# Side-chain substitutions in a minibinder against DsbA

The target is the thiol:disulfide interchange protein DsbA from Pseudomonas syringae pv. tomato.

Target sequence: AEPIESGKQYVELTSAVPVAVPGKIEVIELFWYGCPHCYAFEPTINPWVEKLPSDVNFVRIPAMFGGPWDAHGQLFITLDTMGVEHKVHAAVFEAIQKGGKRLTDKNDMADFVATQGVNKDDFLKTFDSFAVKGKIAQYKELAKKYEVTGVPTMIVNGKYRFDLGSAGGPEKTLQVADQLIDKERAAAKAAK

Starting binder sequence: MSLLEEINPKSVEDIARLFLELAKSENKEEEKNELVEELSEKFSDDEIEAARFEIYDTADLSDEEGQDLFFEALALLNLVVERIKNQ

Structure prediction before any mutation:
């Protein structure tokens, strides 16, 4: 793979953001269900995520830049809090991107997830919960710390940010991620 | 003069503009169906799908009108894709 350089394929964040799971290398995808670039990235990133070694913690975070971004972010956070987002992830994307379902209204969301086997009343209660509201605030703060302005955006170990444009396409984005993971793995070993 | 005649799309950007303009219009369903049919015969699946990204890159998602146009334009695009698949 082509060597990567700070300021070319990726940038270093102004300040490092602590990872959620100490001892693991964190990889974050910031995404939006409504973004065609994120949808098109799914067939490339999902197999890569499945093959990640156990020392890597992969996390999806919804980008919430207002309006439908926030509605879809709350949808994601609600499903993730219920432990079911991974099961319906593809169906939600498909509904929004291809299925003509805007899914920006809470009741429309509840009706849709019910077709996917998610209890409608449990969804609505979780959607309005303090747990979900807290996660919304947390993720909005993280997006600021990651200096994110678009999606999909990749963050490695709270230090490095890159996207499809800077990396040169979907496959190259994952090659950049792999090299940054290797860099962080080596750094962690040297520090011991 | 129809939107198709006015725009006469030759590029991905033209196709995206056509979808956004049709989303703004109060055209009857019959006129929308005629456009869907013509685009499905004139362009490939790849050309229509490329316009999806241009619609996203062009839409003003900062206000309700732009949000509505974005989702309506995508709905129309998806009808063309489905027509191509069913040919």
């Amino acid at each position: 793979a082509e060597p990567i350089e700070s300021g070319k394929q990726y940038v270093e964040l102004t300040s490092a953001v602590p990872v959620a799971v100490p001892g693991k290398i964190e990889v974050i995808e910031l995404f939006w269900y409504g973004c065609p670039h994120c949808y098109a990235f799914e067939p490339t990133i999902n197999p890569w995520v499945e093959k990640l070694p156990s020392d890597v913690n992969f996390v999806r975070i919804p980008a919430m830049f207002g309006g439908p971004w926030d509605a879809h972010g709350q949808l994601f956070i609600t499903l993730d809090t219920m432990g079911v987002e991974h099961k319906v992830h593809a169906a939600v994307f498909e509904a929004i991107q291809k299925g003509g379902k805007r899914l920006t209204d809470k009741n429309d969301m509840a009706d849709f997830v019910a077709t996917q086997g998610v209890n409608k009343d449990d969804f609505l209660k979780t959607f309005d919960s303090f747990a979900v509201k807290g996660k919304i605030a947390q993720y909005k703060e993280l997006a600021k710390k990651y200096e994110v302005t678009g999606v999909p955006t990749m963050i490695v170990n709270g230090k490095y940010r890159f996207d499809l444009g800077s990396a040169g396409g979907p496959e190259k984005t994952l090659q950049v991620a792999d090299q940054l993971i290797d860099k962080e793995r080596a750094a962690a070993k040297a520090a011991k | 003069m129809s939107l198709l005649e006015e725009i006469n799309p030759k590029s991905v950007e033209d196709i995206a503009r056509l979808f956004l303009e049709l989303a703004k219009s109060e055209n009857k369903e019959e006129e929308k169906n005629e456009l869907v049919e013509e685009l499905s015969e004139k362009f490939s699946d790849d050309e229509i799908e490329a316009a999806r990204f241009e619609i996203y890159d062009t839409a003003d998602l900062s206000d309700e009108e732009g949000q509505d146009l974005f989702f309506e334009a995508l709905a129309l695009l998806n009808l063309v894709v489905e027509r191509i698949k069913n040919q």

Every structure and every effect on binding described here is a computational prediction, not a measurement.

## Step 1: Phe53 to Tyr and Tyr56 to Phe

Two substitutions in helix 4 of the binder, Phe53 to Tyr and Tyr56 to Phe, make predicted binding stronger than in the starting design. Both are carried forward.

One ring gains a hydroxyl and the other loses one, yet each keeps its partners. Residue 53 lies against the target's Pro36, His37 and Ala40, and residue 56 against its Trp32, Cys35, Pro36 and His37. The contacts do not explain the gain, and this step cannot separate the two substitutions.

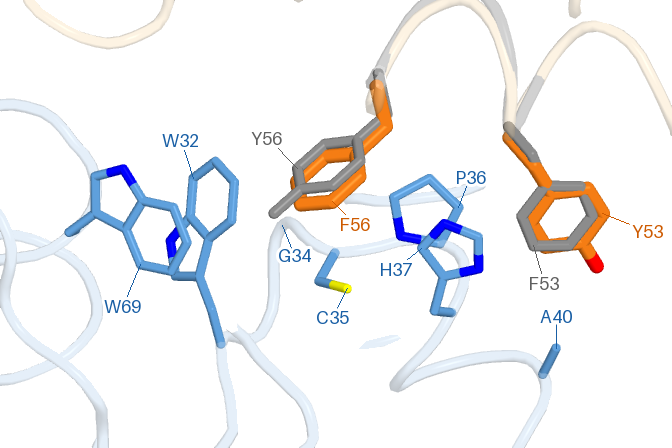
Phe53 to Tyr and Tyr56 to Phe near target Trp32, Cys35, Pro36, His37 and Ala40, with old side chains gray, new ones orange and target residues blue. Here and below, any dashes link polar atoms that lie close in one sampled model; a bond that most other predictions lack is treated as absent in the text.

## Step 2: Phe56 to Trp

Changing the binder's Phe56 to Trp brings a large predicted loss against the best design so far, so Phe56 stays.

The phenyl ring rests on target Trp32, Cys35, Pro36 and His37, whereas the tryptophan variant cannot be placed reliably on the target. Tryptophan is also aromatic, but its two fused rings may need more room than this site offers.

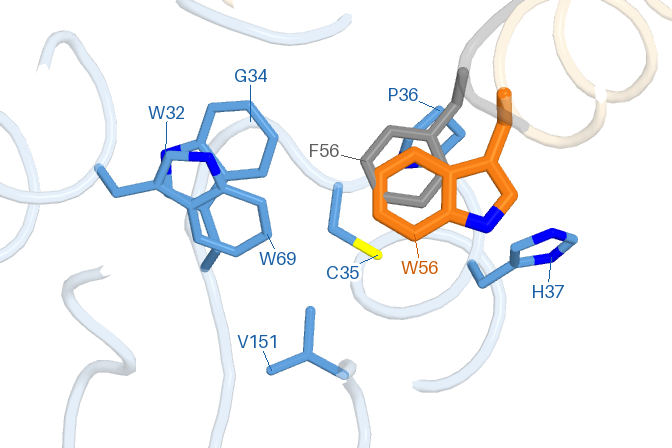
Phe56 to Trp, with target Trp32, Cys35, Pro36, His37 and Trp69.

## Step 3: Arg52 to Tyr and Phe56 to Gln

With Arg52 to Tyr and Phe56 to Gln, both in binder helix 4, predicted binding is much weaker. Neither is kept.

Before the change, Arg52 leans on the target's Pro36 and Lys98 and hydrogen bonds to the backbone of its Gln97. Afterwards the binder's position is too uncertain for contacts to be read. A flexible, polar glutamine is probably a poor replacement for the ring at 56, but either substitution could be responsible.

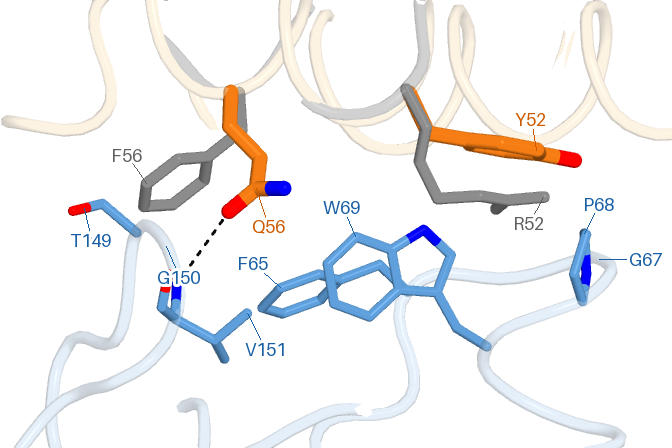
Arg52 to Tyr and Phe56 to Gln, with the old binder superimposed on the new pose near target Phe65, Pro68, Trp69 and Val151.

## Step 4: Arg52 to Ser

The substitution Arg52 to Ser leaves predicted binding about the same, and the best design so far retains arginine.

Serine still meets target Pro36 but gives up the contacts with Gln97 and Lys98. The salt bridge from binder Glu49 to target Lys98 also disappears. However, arginine holds a positive charge near that lysine, and relief of this repulsion may offset the lost interactions.

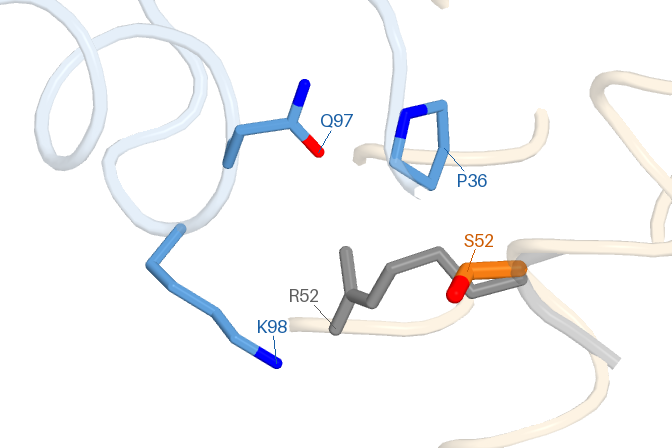
Arg52 to Ser beside target Pro36, Gln97 and Lys98.

## Step 5: Arg52 to Trp and Asn78 to Ser

Pairing Arg52 to Trp in binder helix 4 with Asn78 to Ser in helix 5 gives a large predicted loss, and the pair is dropped.

Both original residues hydrogen bond to the backbone of target Gln97 and lie against Lys98. The variant has no dependable binding arrangement. A rigid indole may crowd position 52, and serine may be too short to reach the backbone from 78, though their separate effects are unknown.

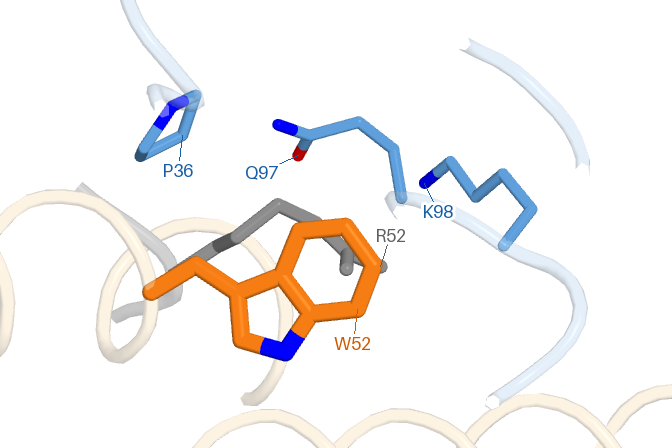
Arg52 to Trp, shown with target Pro36, Gln97 and Lys98.

## Step 6: Tyr53 to Thr and Asn78 to Asp

The binder next takes Tyr53 to Thr and Asn78 to Asp. Predicted binding is far weaker, so both are discarded.

Again the model finds no trustworthy placement, leaving only the old contacts to reason from. Threonine is unlikely to cover target Pro36, His37 and Ala40 as tyrosine does, and its branched β-carbon is less suited to a helix. Aspartate lacks the amide NH₂ with which Asn78 can donate a hydrogen bond to the target's Gln97 backbone. Either could matter.

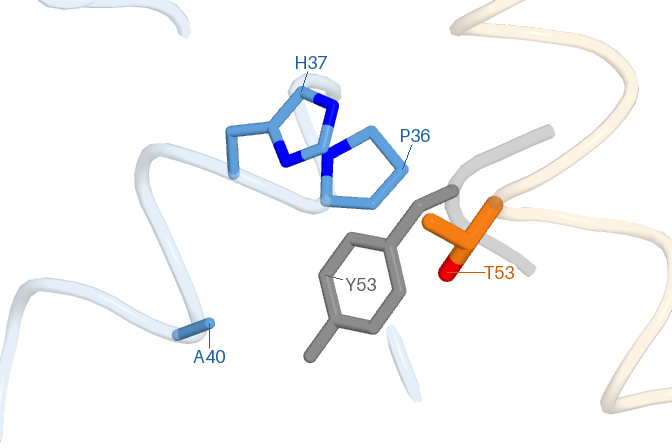
Tyr53 to Thr next to target Pro36, His37 and Ala40.

## Step 7: Glu72 to Asp

Shortening Glu72 to Asp in binder helix 5 yields a slight predicted gain, and this becomes the best design so far.

Glutamate only grazes target Arg102, while aspartate forms a salt bridge with it. Since the charge is unchanged, the benefit probably comes from geometry: the shorter side chain seems to hold its carboxylate in a better position for the arginine.

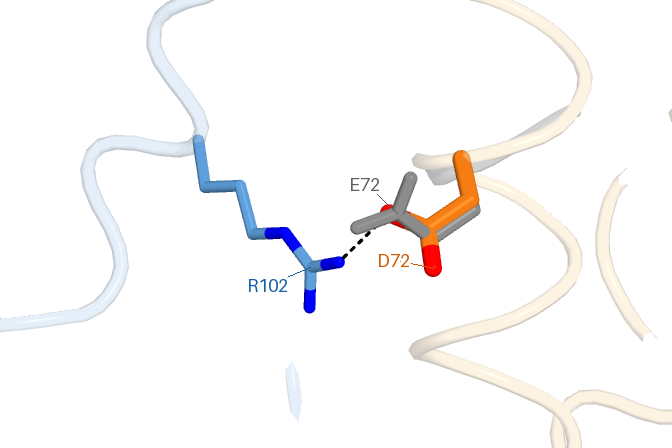
Glu72 to Asp and the target's Arg102.

## Step 8: Asp72 to Trp

At the same position, Asp72 to Trp makes predicted binding weaker. Aspartate remains.

The salt bridge to target Arg102 is gone, and tryptophan finds no lasting partner. Elsewhere, binder Glu64 picks up a contact with target Gly67, and binder Gln67 with target Trp69, but these apparently do not compensate. A well-placed negative charge seems more useful at 72 than a large nonpolar surface.

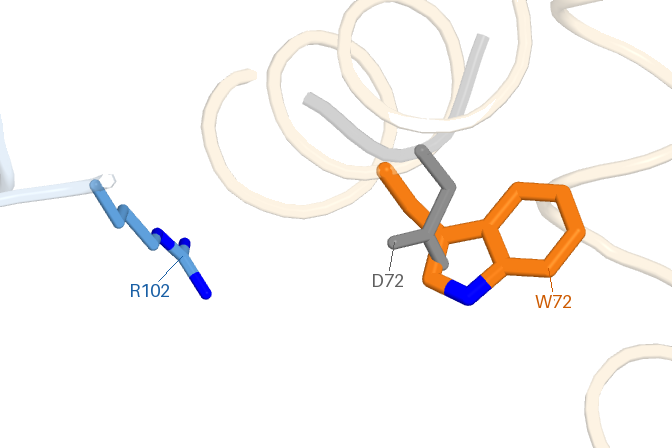
Asp72 to Trp, drawn with target Arg102.

## Step 9: Phe56 to Ile

The substitution Phe56 to Ile in binder helix 4 causes a large predicted loss and is not adopted.

In the best design so far, this ring touches target Trp69 as well as Trp32, Cys35, Pro36 and His37. With isoleucine, no convincing complex emerges. Hydrophobicity alone therefore appears insufficient, and the site probably prefers a flat ring to a branched aliphatic group.

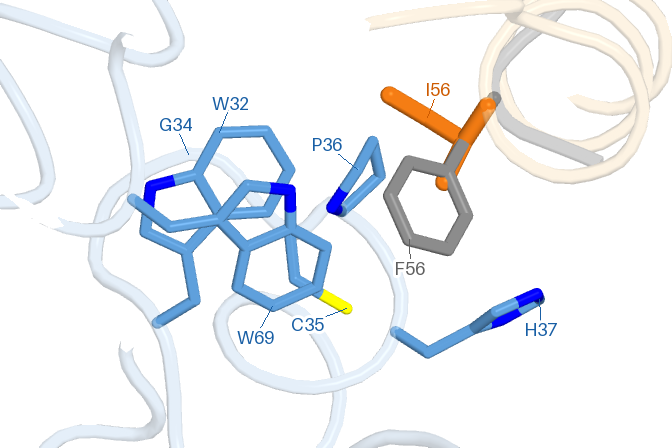
Phe56 to Ile among target Trp32, Cys35, Pro36, His37 and Trp69.

## Step 10: Glu37 to Asp and Leu74 to Met

Together, Glu37 to Asp in binder helix 3 and Leu74 to Met in helix 5 make predicted binding slightly stronger. Both enter the best design so far.

Binder residue 37 has no persistent contact with the target in either form. Leu74 has none either, but the longer, more flexible methionine just brushes target Pro36. That touch may help, although it is too little evidence to credit methionine alone.

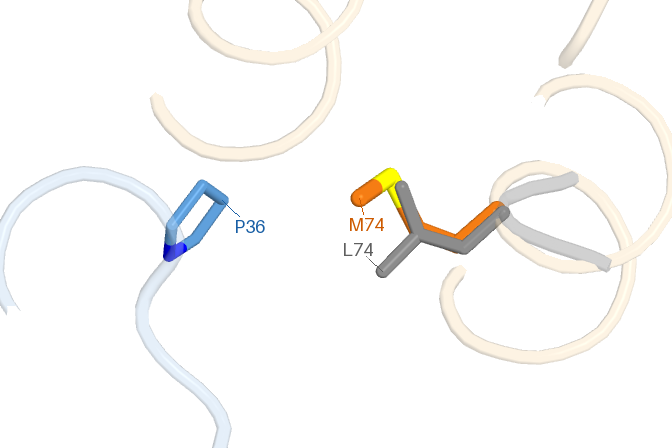
Leu74 to Met near target Pro36.

## Step 11: Tyr53 to Leu

After Tyr53 to Leu in binder helix 4, predicted binding is essentially unchanged, and tyrosine is retained.

Leucine keeps the packing against target Pro36 and His37 but loses Ala40, while binder Phe56 regains a contact with target Trp69. Position 53 thus seems not to require a ring, provided a sizeable hydrophobic side chain covers the proline and histidine.

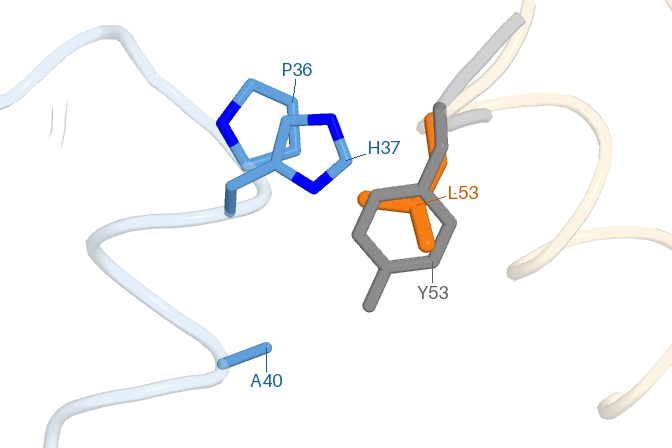
Tyr53 to Leu, with target Pro36, His37 and Ala40.

## Step 12: Phe56 to Tyr

Changing Phe56 to Tyr restores the binder's starting residue, with no clear predicted gain or loss. Phe56 stays.

Both rings sit against target Trp32, Cys35, Pro36 and His37, although binder Leu61 loses its packing against target Trp69 in the variant. Set beside tryptophan and isoleucine, this suggests that the six-membered aromatic ring matters and the hydroxyl matters little. It also hints that Tyr53 contributes to the gain in step 1, though the surrounding design now differs.

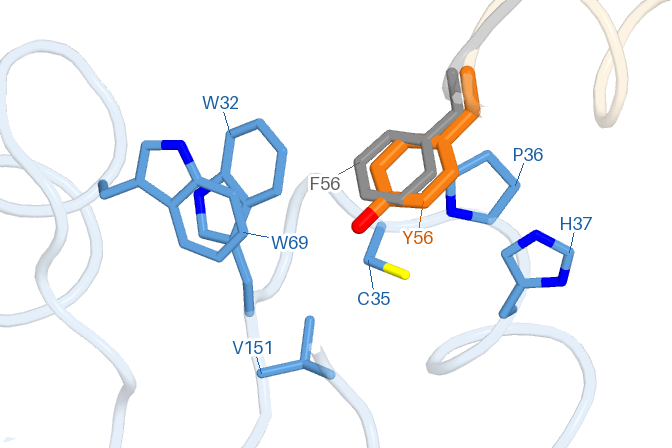
Phe56 to Tyr beside target Trp32, Cys35, Pro36, His37 and Trp69.

## Step 13: Arg52 to Tyr

Made on its own, Arg52 to Tyr leaves predicted binding much weaker, so the binder keeps arginine.

Tyrosine maintains contact with target Pro36, hydrogen bonds to Gln97 and removes the positive charge near Lys98. Binder Gln67 also gains a backbone hydrogen bond with target Arg102, and binder Met74 meets target Gln97. Against this, residue 52 no longer rests on Lys98, binder Glu49 loses its salt bridge to that lysine, and binder Leu61 stops packing against target Trp69.

Serine loses the same salt bridge at little cost, so the contacts do not fully explain the size of the loss. A bulky ring may fit poorly here, which would also agree with steps 3 and 5.

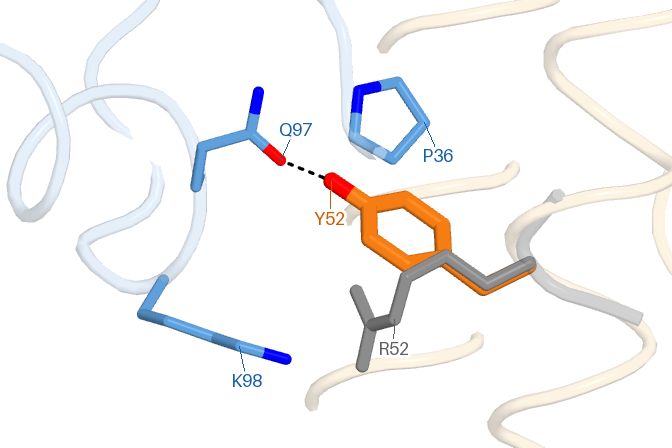
Arg52 to Tyr near target Pro36, Gln97 and Lys98.

## Step 14: Gln67 to Thr

In binder helix 5, Gln67 to Thr produces a predicted gain and is carried forward.

Glutamine lies against target Pro68. Threonine keeps that contact and adds one with target Trp32, which the binder's Phe56 also touches. Its compact, methyl-bearing side chain plausibly suits these two rings better than a long polar amide does.

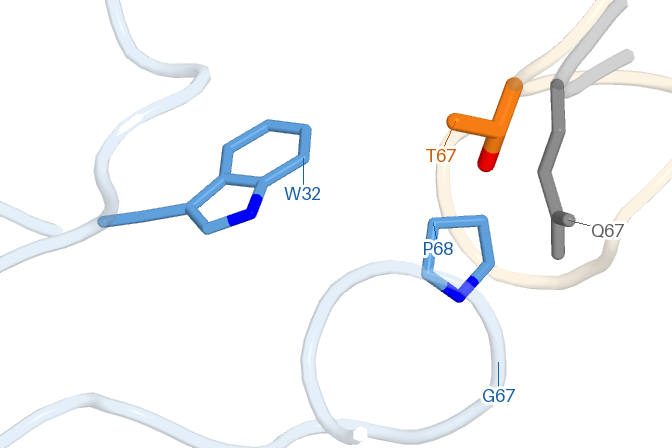
Binder Gln67 to Thr, with target Trp32, Gly67 and Pro68.

## Step 15: Glu64 to Trp and Asn78 to Trp

Two substitutions in binder helix 5, Glu64 to Trp and Asn78 to Trp, result in a large predicted loss. Neither is kept.

Glu64 has no stable target contact, whereas Trp64 reaches the target's Gly67 and Pro68. Trp78 spreads over target Lys98, Gly99 and Gly100, but asparagine's hydrogen bond to the Gln97 backbone is lost. Binder Arg52 leaves target Pro36 and the vicinity of Lys98 to pack and hydrogen bond with Gln97, and binder Glu49 loses its salt bridge. The added bulk may disturb more useful interactions than it creates, but the loss cannot be assigned to one tryptophan.

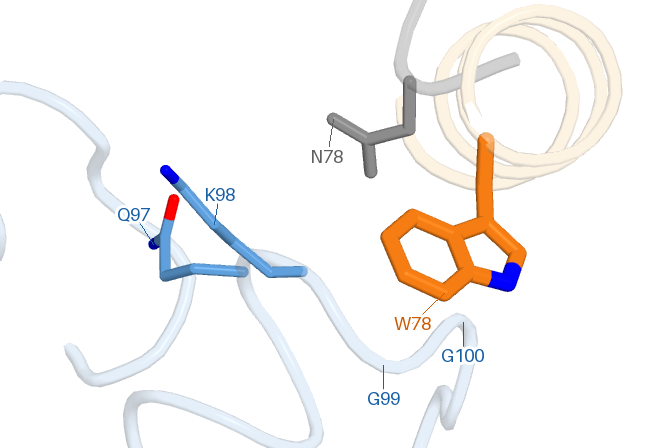
Asn78 to Trp alongside target Gln97, Lys98, Gly99 and Gly100.

## The resulting design

The best design overall is the one from step 14. It carries Glu37 to Asp, Phe53 to Tyr, Tyr56 to Phe, Gln67 to Thr, Glu72 to Asp and Leu74 to Met. Its predicted binding is much stronger than that of the starting design, and its interface is modelled with confidence.

Final binder sequence: MSLLEEINPKSVEDIARLFLELAKSENKEEEKNELVDELSEKFSDDEIEAARYEIFDTADLSDEEGTDLFFDAMALLNLVVERIKNQ

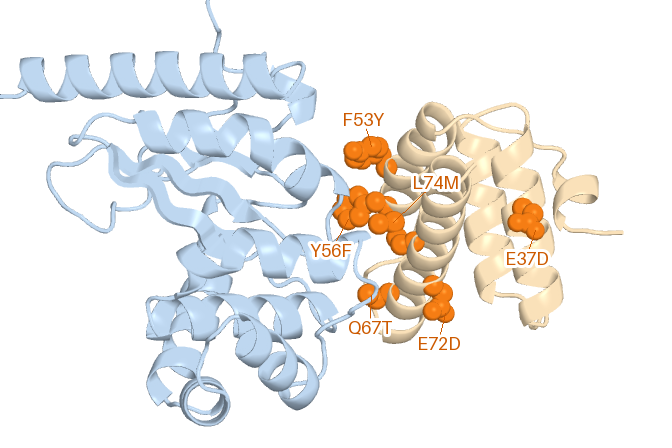
The whole final complex, with the target pale blue, the binder pale orange and the side chains that differ from the start as orange spheres.

## What this target wants from a binder

The predictions favor a hydrophobic center, built from binder helices 4 and 5, over the target's Trp32, Cys35, Pro36 and His37. Binder position 56 does best with phenylalanine or tyrosine, while 53 accepts leucine as well as an aromatic ring. Threonine at 67 extends the packing across target Trp32 and Pro68. The binder's Phe70 and Phe71 also meet Trp32, its Leu61 meets Trp69, and its Asp57 hydrogen bonds to His37, but none of these binder positions is varied here.

Around that center, the predictions favor well-placed polar groups. Aspartate at binder position 72 is slightly preferred to glutamate and joins Asp68 in pairing with target Arg102. Binder Glu49 pairs with target Lys98, and position 52 tolerates arginine or serine. Binder Asn78 hydrogen bonds to the target's Gln97 backbone and is reasonable to keep, although it is only ever replaced alongside another substitution.

The predictions argue against tryptophan or isoleucine at 56, tyrosine at 52 and tryptophan at 72. Glutamine at 56, threonine at 53 and tryptophan at 52, 64 or 78 are suspect, on the evidence of paired substitutions only. On this surface, added bulk can create new contacts and still weaken predicted binding.